Editing a minibinder against an S24/S26 peptidase domain

The target is a Peptidase S24/S26A/S26B/S26C domain-containing protein from unclassified Elusimicrobiota, and the sequence used may be just one domain of it.

Target sequence: MFVASEDYNDVGLKLDDRLIKRPAATFFLRAAGSEPDADIKDGDLLIVDRAEPPAPGKVIVAVVHGEMLTRRLPPGWREDDGLEVWGVVTFVIRAP

Starting minibinder, 84 residues: MSLLEILKKLYPKRVERSGIIDLILELFYSEKYEEAFKLAKKKGYNLLMIFAYDGYGVFRRGKMEYFENLDDLIEYLKKQPDKQ

Structure prediction before any mutation:
């Protein structure tokens, strides 16, 4: 059995720091189904930051007709185009 | 050897302290979580919300439904209509 040294024992805390920029605004979602245009696959763990500014090309969680959906924002997307953005997907964790 | 077993052997205290690592272990290695996730998918939910250490949520008709544990979530999901 390998016993890790002090620096590697901190990897979990550093991972949280790298992946969770704003803890009070960050949520963890699991995708139930795929969205190919957003590069989301069934079972993906999504790290979603509700304070991250949406922008074209980003993957977001949208609310459409009372349902949450993942979408990639198109190149011409603007904040006033009527799409309700719930949060920005900042990281995806996937077991292949 | 599973990812969970590897991580617990190498970094036992850090695995217990990290929210992301705990979430990964729960999501990918809990049989009851996988049952709940498959049931949510069958019932037409697009996302399963996970509040690290604090419960689970599903979103429908503009409302987040919160559950403290997987048993409560599963019982709720059983009562929902199948995906149309």
């Amino acid at each position: 059995m390998f016993v890790a040294s002090e620096d590697y024992n901190d990897v979990g805390l550093k991972l949280d720091d790298r992946l969770i920029k704003r803890p009070a605004a960050t949520f963890f979602l699991r995708a139930a189904g795929s969205e190919p245009d957003a590069d989301i696959k069934d079972g993906d763990l999504l790290i979603v930051d509700r304070a991250e500014p949406p922008a074209p090309g980003k993957v977001i969680v949208a609310v459409v007709h009372g349902e949450m959906l993942t979408r990639r924002l198109p190149p011409g997307w603007r904040e006033d185009d009527g799409l309700e953005v719930w949060g920005v997907v900042t990281f995806v964790i996937r077991a292949p | 050897m599973s990812l969970l077993e590897i991580l617990k052997k190498l970094y036992p205290k850090r695995v217990e302290r990290s929210g992301i690592i705990d979430l990964i272990l729960e999501l990918f290695y809990s049989e009851k979580y996988e049952e709940a996730f498959k049931l949510a998918k069958k019932k037409g939910y697009n996302l399963l919300m996970i509040f690290a250490y604090d419960g689970y949520g599903v979103f429908r008709r503009g409302k987040m439904e919160y559950f403290e544990n997987l048993d409560d979530l599963i019982e709720y999901l059983k009562k929902q209509p199948d995906k149309q």

The site centers on the target strand running from F27 to A31, which pairs with the binder's first strand. Binder helices lie against target D16, L45 and their surroundings, while the second binder strand meets target V63 to M68. All structures and binding effects described here come from computation, and none has been measured. Edits always refer to binder residues, and each design is compared with the parent, the best design up to that point.

Design 1. With L23I, L48Y and F59L, predicted affinity stays about the same. In helix 2, I23 keeps the leucine's contacts with target F28 and L45. Position 48 hydrogen-bonds to target R30 through its backbone, which tyrosine does equally well. On strand 2, the smaller L59 lets go of target V63, G66 and E67, keeps M68 and reaches W86. The parent is retained.

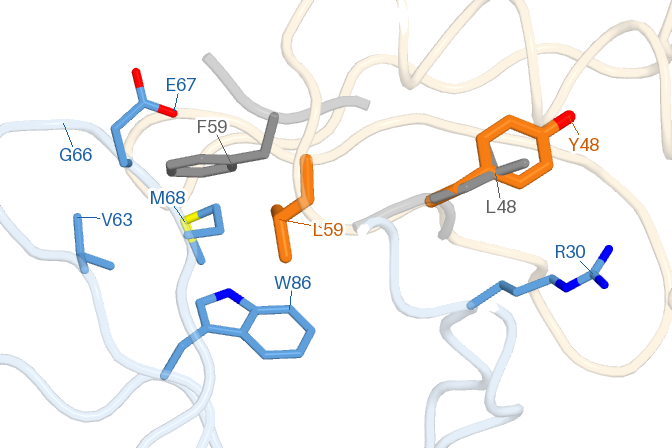
F59L and L48Y near target R30, V63, M68 and W86, with old side chains in gray, new ones in orange and target residues in blue. Each close-up shows one of several predicted models, with close polar atoms joined by dashes; some don't hold up in repeat predictions, and the text doesn't count them.

Design 2. F28L is predicted to strengthen binding. The phenylalanine in helix 2 rested on target A95, whereas the leucine lies against target R30 and L45, where a branched aliphatic group may fit more easily than a ring. The binder also shifts: its S18 and G19 lose their hydrogen bonds to target D16, while its I21 gains one and meets target L19 and I20. This design becomes the parent.

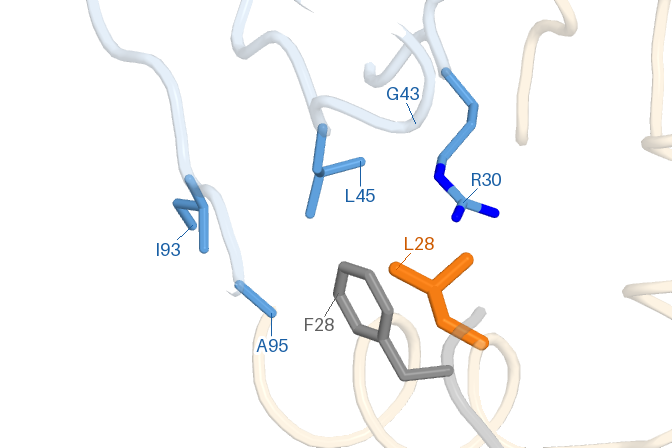
F28L with target R30, L45, I93 and A95.

Design 3. The combination of E34K, F59L and R60N underperforms by a wide margin in silico and is dropped. Reversing the charge at 34 in helix 3 removes a salt bridge to target R30, and N60 in strand 2 cannot keep the arginine's bridge to target E67. L59 again settles on target M68 and W86, and the pose moves. Since F59L was tolerated in design 1, the lost charge pairs are plausible causes, though neither is tested alone.

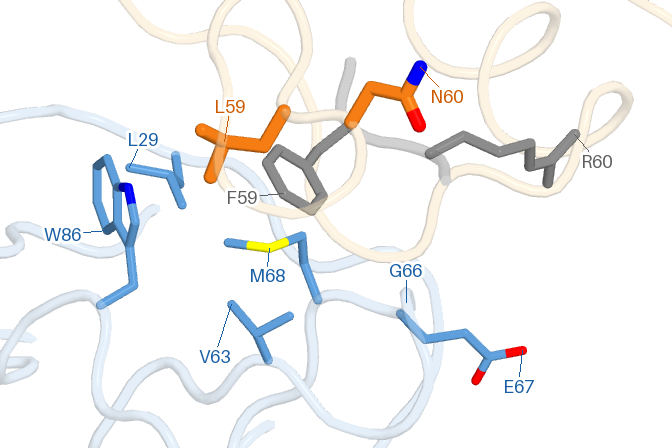
F59L and R60N near target V63, E67, M68 and W86.

Design 4. G19A leaves predicted binding essentially unchanged. This loop glycine only grazed target K14 and D16. With alanine, the backbone hydrogen-bonds to target D16, and binder S18 bonds to it too, while binder I21 loses touch with target L15. Exposed hydrogen bonds compete with water, which may be why they add so little. The edit is not kept.

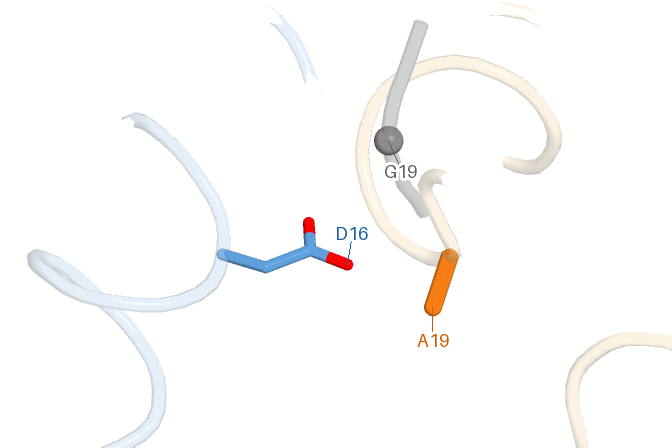
G19A beside target D16, with the old binder overlaid on the new pose.

Design 5. Predicted affinity rises with V15K, N46R and L47F. K15, in a loop, has no lasting contact. R46 preserves the backbone bond to target A32 and trades a hydrogen bond to target M68 for packing on L69. At the start of strand 1, F47 holds target L29, A31 and M68 as leucine did, and touches L69 and T70 in place of V61. Fuller coverage of this mostly nonpolar patch is a likely explanation, but the credit cannot be divided. All three edits pass into the new parent.

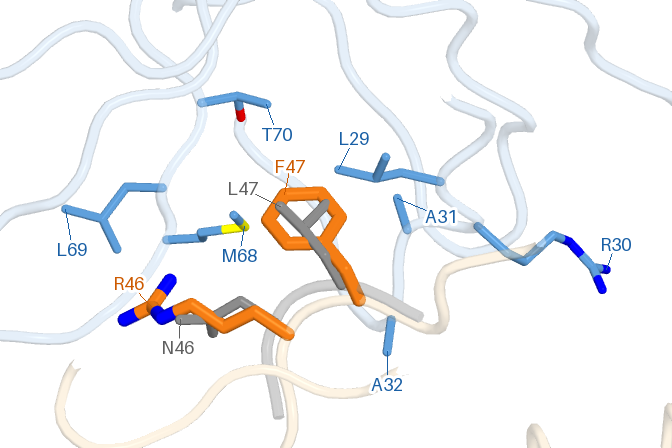
L47F and N46R among target L29, A31, A32, M68, L69 and T70.

Design 6. R17Y, F47D and F59L together underperform severely in silico. No reliable bound arrangement emerges, so the new contacts are unknown. In the parent, loop residue R17 is marginal, while F47 and F59 both lie on target M68 and its neighbors. Aspartate at 47 is the chief suspect, because burying a charge beside target L29 and M68 should be costly. The parent stands.

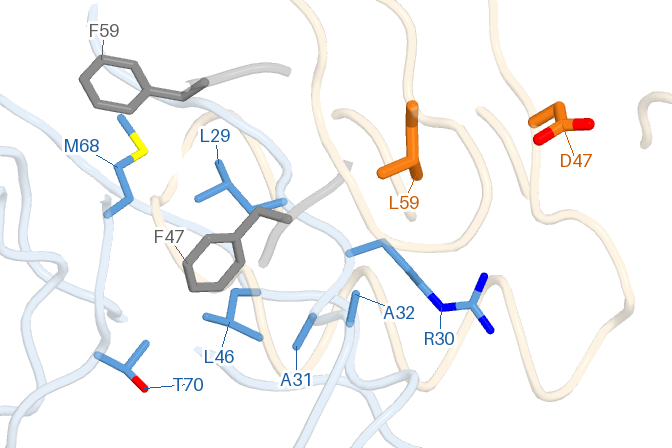
F47D and F59L, with the variant overlaid on the parent's pose near target L29, A31, M68 and T70.

Design 7. F37V alone is predicted to weaken binding greatly and is discarded. From helix 3, the phenylalanine spreads over target R30, A31, A32 and G43, but valine reaches only R30. Alanine and glycine leave room for a broad ring to lie close to the backbone, and valine is probably too short to fill it. A new salt bridge from binder R46 to target E35 does not compensate.

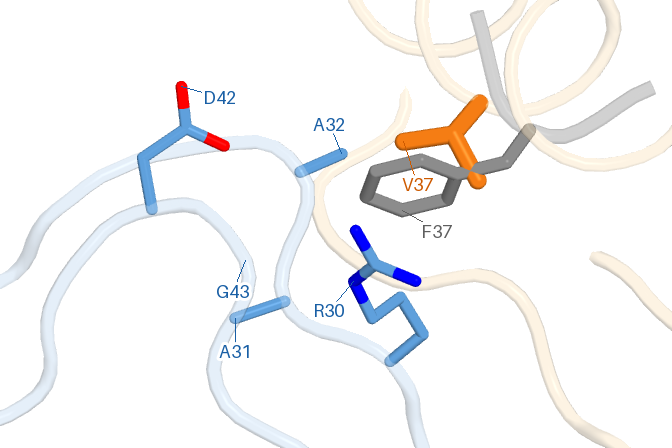
F37V facing target R30, A31, A32 and G43.

Design 8. A binder carrying L48F, M49L and F59H is predicted to bind far more weakly. The backbone bond from position 48 to target R30 survives. Next to it on strand 1, M49 spanned target F27, L29 and W86, while the shorter leucine touches only L29. The more polar H59 keeps target E67 and M68 but loses V63 and G66. Thinner hydrophobic packing at either or both positions may explain the drop, and the edits are set aside.

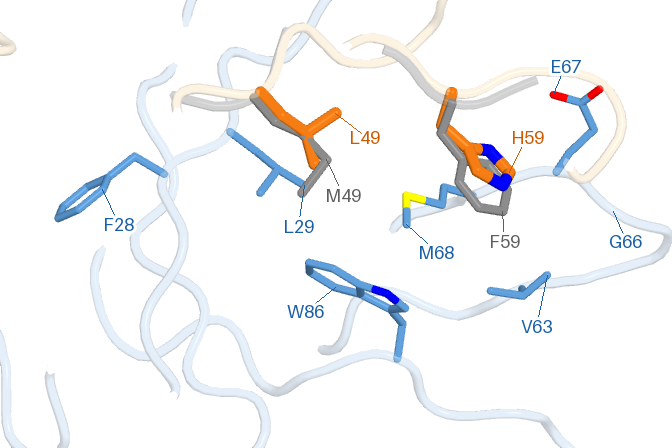
F59H and M49L near target L29, V63, M68 and W86.

Design 9. S18Y, Y33E and M64F perform about as well as the parent in silico, so it stays. Position 18 in the loop remains at the fringe, and F64 in strand 3 loses methionine's faint contact with target M68. In helix 3, E33 packs on target R30 and forms a salt bridge with it, where tyrosine hardly made contact. Binder M49 meanwhile exchanges target W86 for M68. An added charge pair evidently need not improve the prediction.

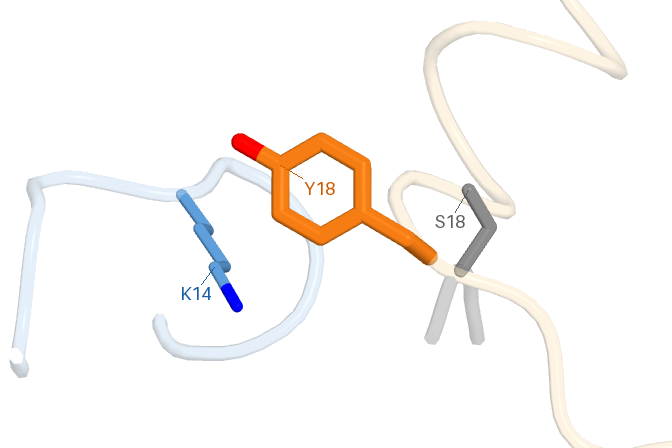
S18Y near target K14, with the old binder superimposed on the new pose.

Design 10. Predicted affinity falls sharply with R14N, I24K and K41P, and none is kept. Loop position 14 has no stable contact either way. In helix 2, I24 covered target F28 and L45; lysine keeps only F28, and binder L28 also comes off L45. P41 still touches target A32 but loses the salt bridge to D42, and proline may distort helix 3. Either of the last two edits could account for the loss.

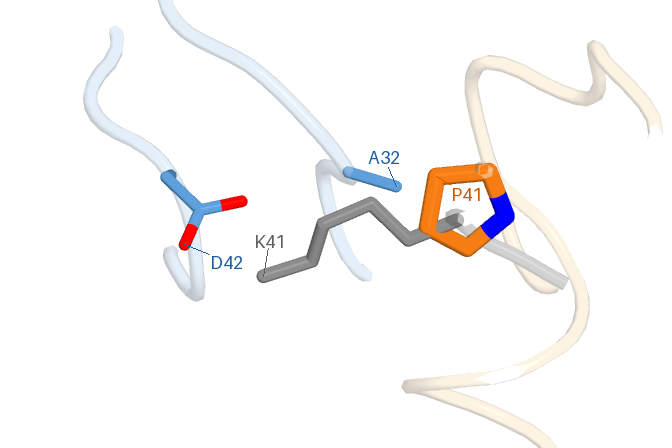
K41P beside target A32 and D42.

Design 11. The pair K15A and L28H is predicted to weaken binding markedly. Neither lysine nor alanine at 15 engages the target, and H28 touches target R30 and L45 just as leucine does, so the contacts alone do not explain the result. A polar ring may be poorly suited to the nonpolar L45, although an indirect effect of K15A is possible. The parent is unchanged.

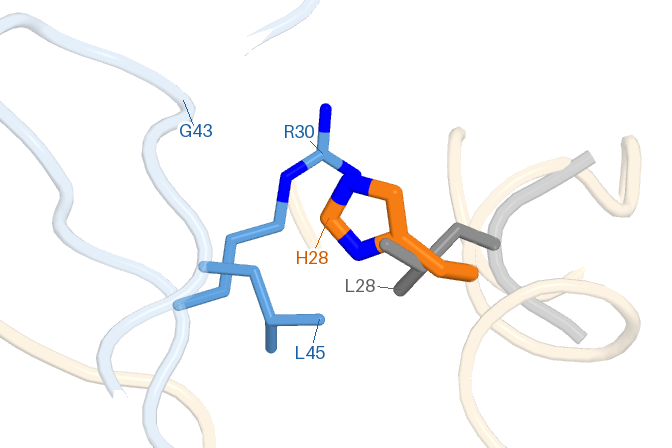
L28H against target R30, G43 and L45.

Design 12. L28W underperforms in silico and is not adopted. Tryptophan also contacts target R30 and L45, so the difference presumably lies in the quality of the fit. Taken with the phenylalanine and histidine results, this suggests that the spot suits a moderate aliphatic side chain better than an aromatic one.

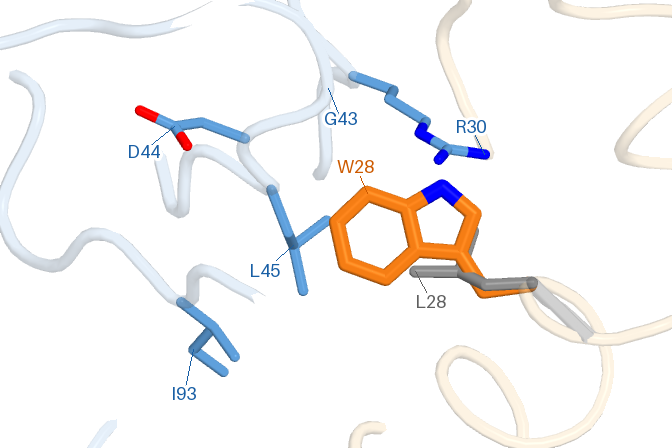
L28W with target R30, D44, L45 and I93.

Design 13. With I20N, R60Y and R61T, the binder is predicted to bind much more weakly. N20 in helix 2 retains the backbone bond to target D16 but loses isoleucine's packing on target F28. Y60 gains contact with target M68, while T61 in the adjoining loop loses the backbone bond to target G66. The pose shifts, and binder F59 leaves target V63 and G66. With separate parts of the interface disturbed, no single edit can be blamed, and the parent remains.

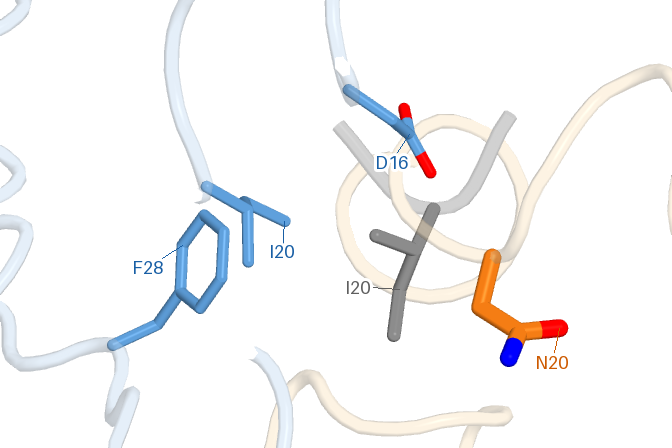
I20N near target D16, I20 and F28.

Design 14. Predicted affinity falls with F47W, so phenylalanine stays. The tryptophan keeps target L29, A31, M68 and T70, swaps L69 for L46, and hydrogen-bonds to the backbone of M68. Elsewhere, binder L28 loses target L45 and binder F59 loses target G66. The larger ring may gain its local bond at the expense of the surrounding fit.

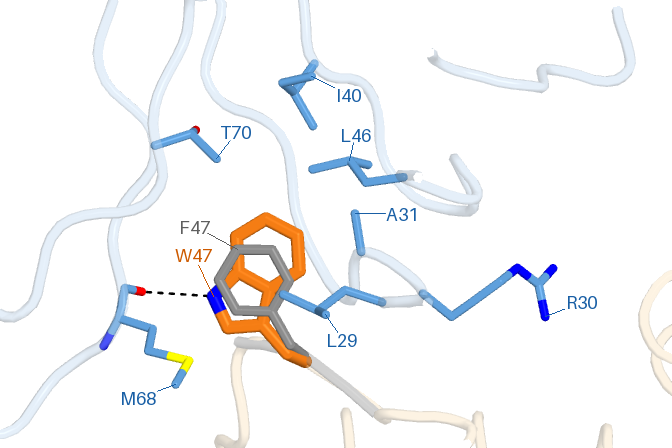
F47W among target L29, A31, L46, M68 and T70.

Design 15. F37S, F47G and L48I bring a steep fall in predicted affinity and are dropped. S37 and G47 only skim the target around R30 to A32, where both rings had packed closely, and the binder shifts. I48 keeps its backbone bond to target R30. Stripping out the two aromatic side chains is the probable cause, in line with design 7.

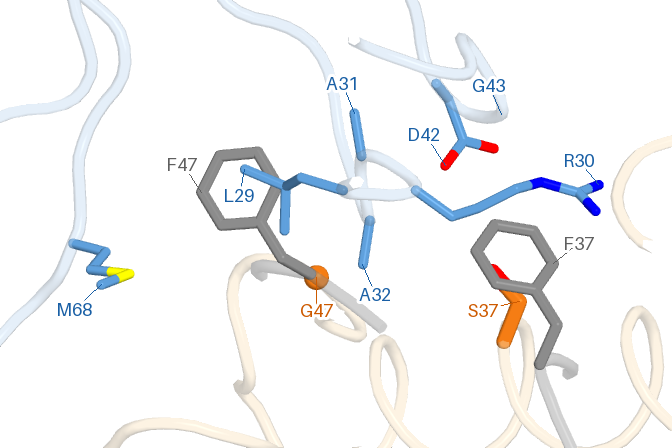
F47G and F37S around target L29, R30, A31, A32 and M68.

Design 16. F37H is predicted to weaken binding, though less than F37V does. Histidine stays on target R30 and A32 and adds a hydrogen bond to D42, but loses A31 and G43. A flat ring seems to preserve part of the fit, while the polar bond fails to replace phenylalanine's wider nonpolar face. The parent is kept.

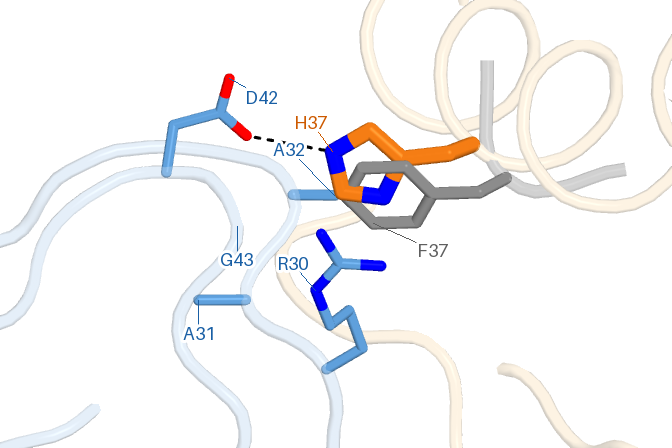
F37H beside target R30, A32, D42 and G43.

Design 17. Y33F with L48I outperforms the parent in silico, and both edits are carried forward. Without the hydroxyl, the ring at 33 packs on target R30, which the parent's tyrosine only brushed. I48 makes the same backbone bond to R30 as leucine, and its beta-branched side chain may stabilize strand 1. Either effect could contribute, as the edits are made together.

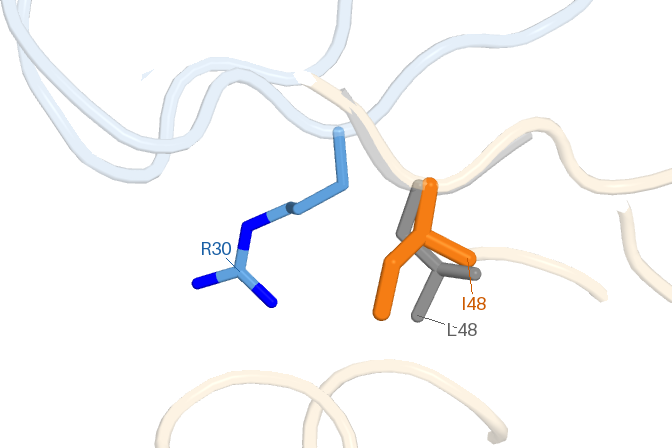
L48I next to target R30.

Design 18. E16N, R17V and F33Y are predicted to weaken binding substantially and are not kept. In the loop, E16 packed on target L13, whereas N16 merely grazes target Y8 and N9, and position 17 stays marginal. The restored Y33 still packs on target R30. These modest contact changes do not readily explain so large a loss; the loop edits may also alter the binder's own shape.

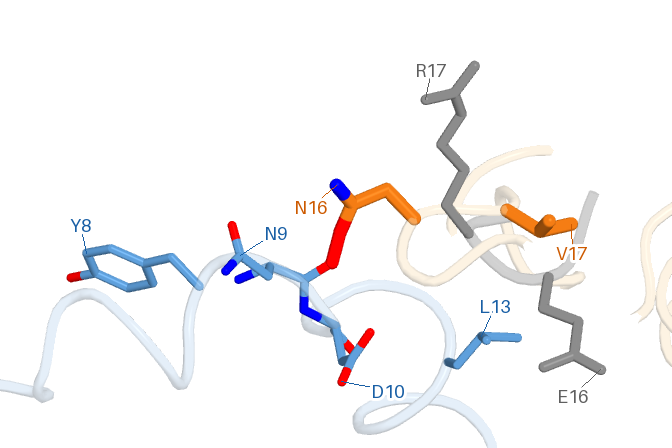
R17V and E16N near target Y8, N9, D10 and L13.

The best design overall is design 17, which carries V15K, F28L, Y33F, N46R, L47F and L48I. It is predicted to bind far more tightly than the starting binder, and its interface is modelled with confidence.

Final sequence: MSLLEILKKLYPKRKERSGIIDLILELLYSEKFEEAFKLAKKKGYRFIMIFAYDGYGVFRRGKMEYFENLDDLIEYLKKQPDKQ

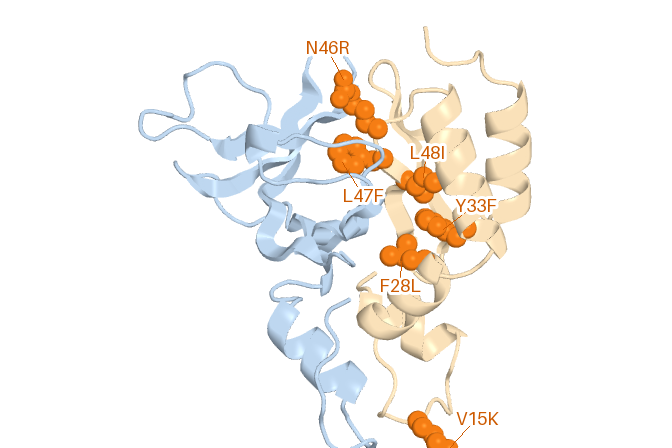
The final complex, with the target in pale blue, the binder in pale orange and side chains that differ from the start as orange spheres.

For this target, the predictions favor a paired strand flanked by well-fitted hydrophobic side chains. Binder positions 46, 48 and 50 bond through their backbones to target A32, R30 and F28, and positions 61 and 62 do the same with target G66. The bond at 48 survives every side chain tried there, with isoleucine in the best design.

The clearest side-chain preferences are phenylalanine at binder 37, over target R30 to A32 and G43; phenylalanine at 47, among target L29, A31 and M68 to T70; and leucine at 28, against target R30 and L45. Evidence from combined edits also supports isoleucines at binder 20 and 24 on target F28, methionine at 49 reaching target F27 and W86, and nonpolar residues at 33 and 59. Around this core, binder K41 pairs with target D42 and binder R46 with target E35.

The predictions disfavor small or polar replacements at binder 37 and 47, tryptophan at 47, and aromatic rings at 28. Charges in the hydrophobic patches and proline in helix 3 appear only in poorly performing combinations and are best treated with caution. In these models, an extra hydrogen bond or salt bridge does not make up for lost nonpolar packing.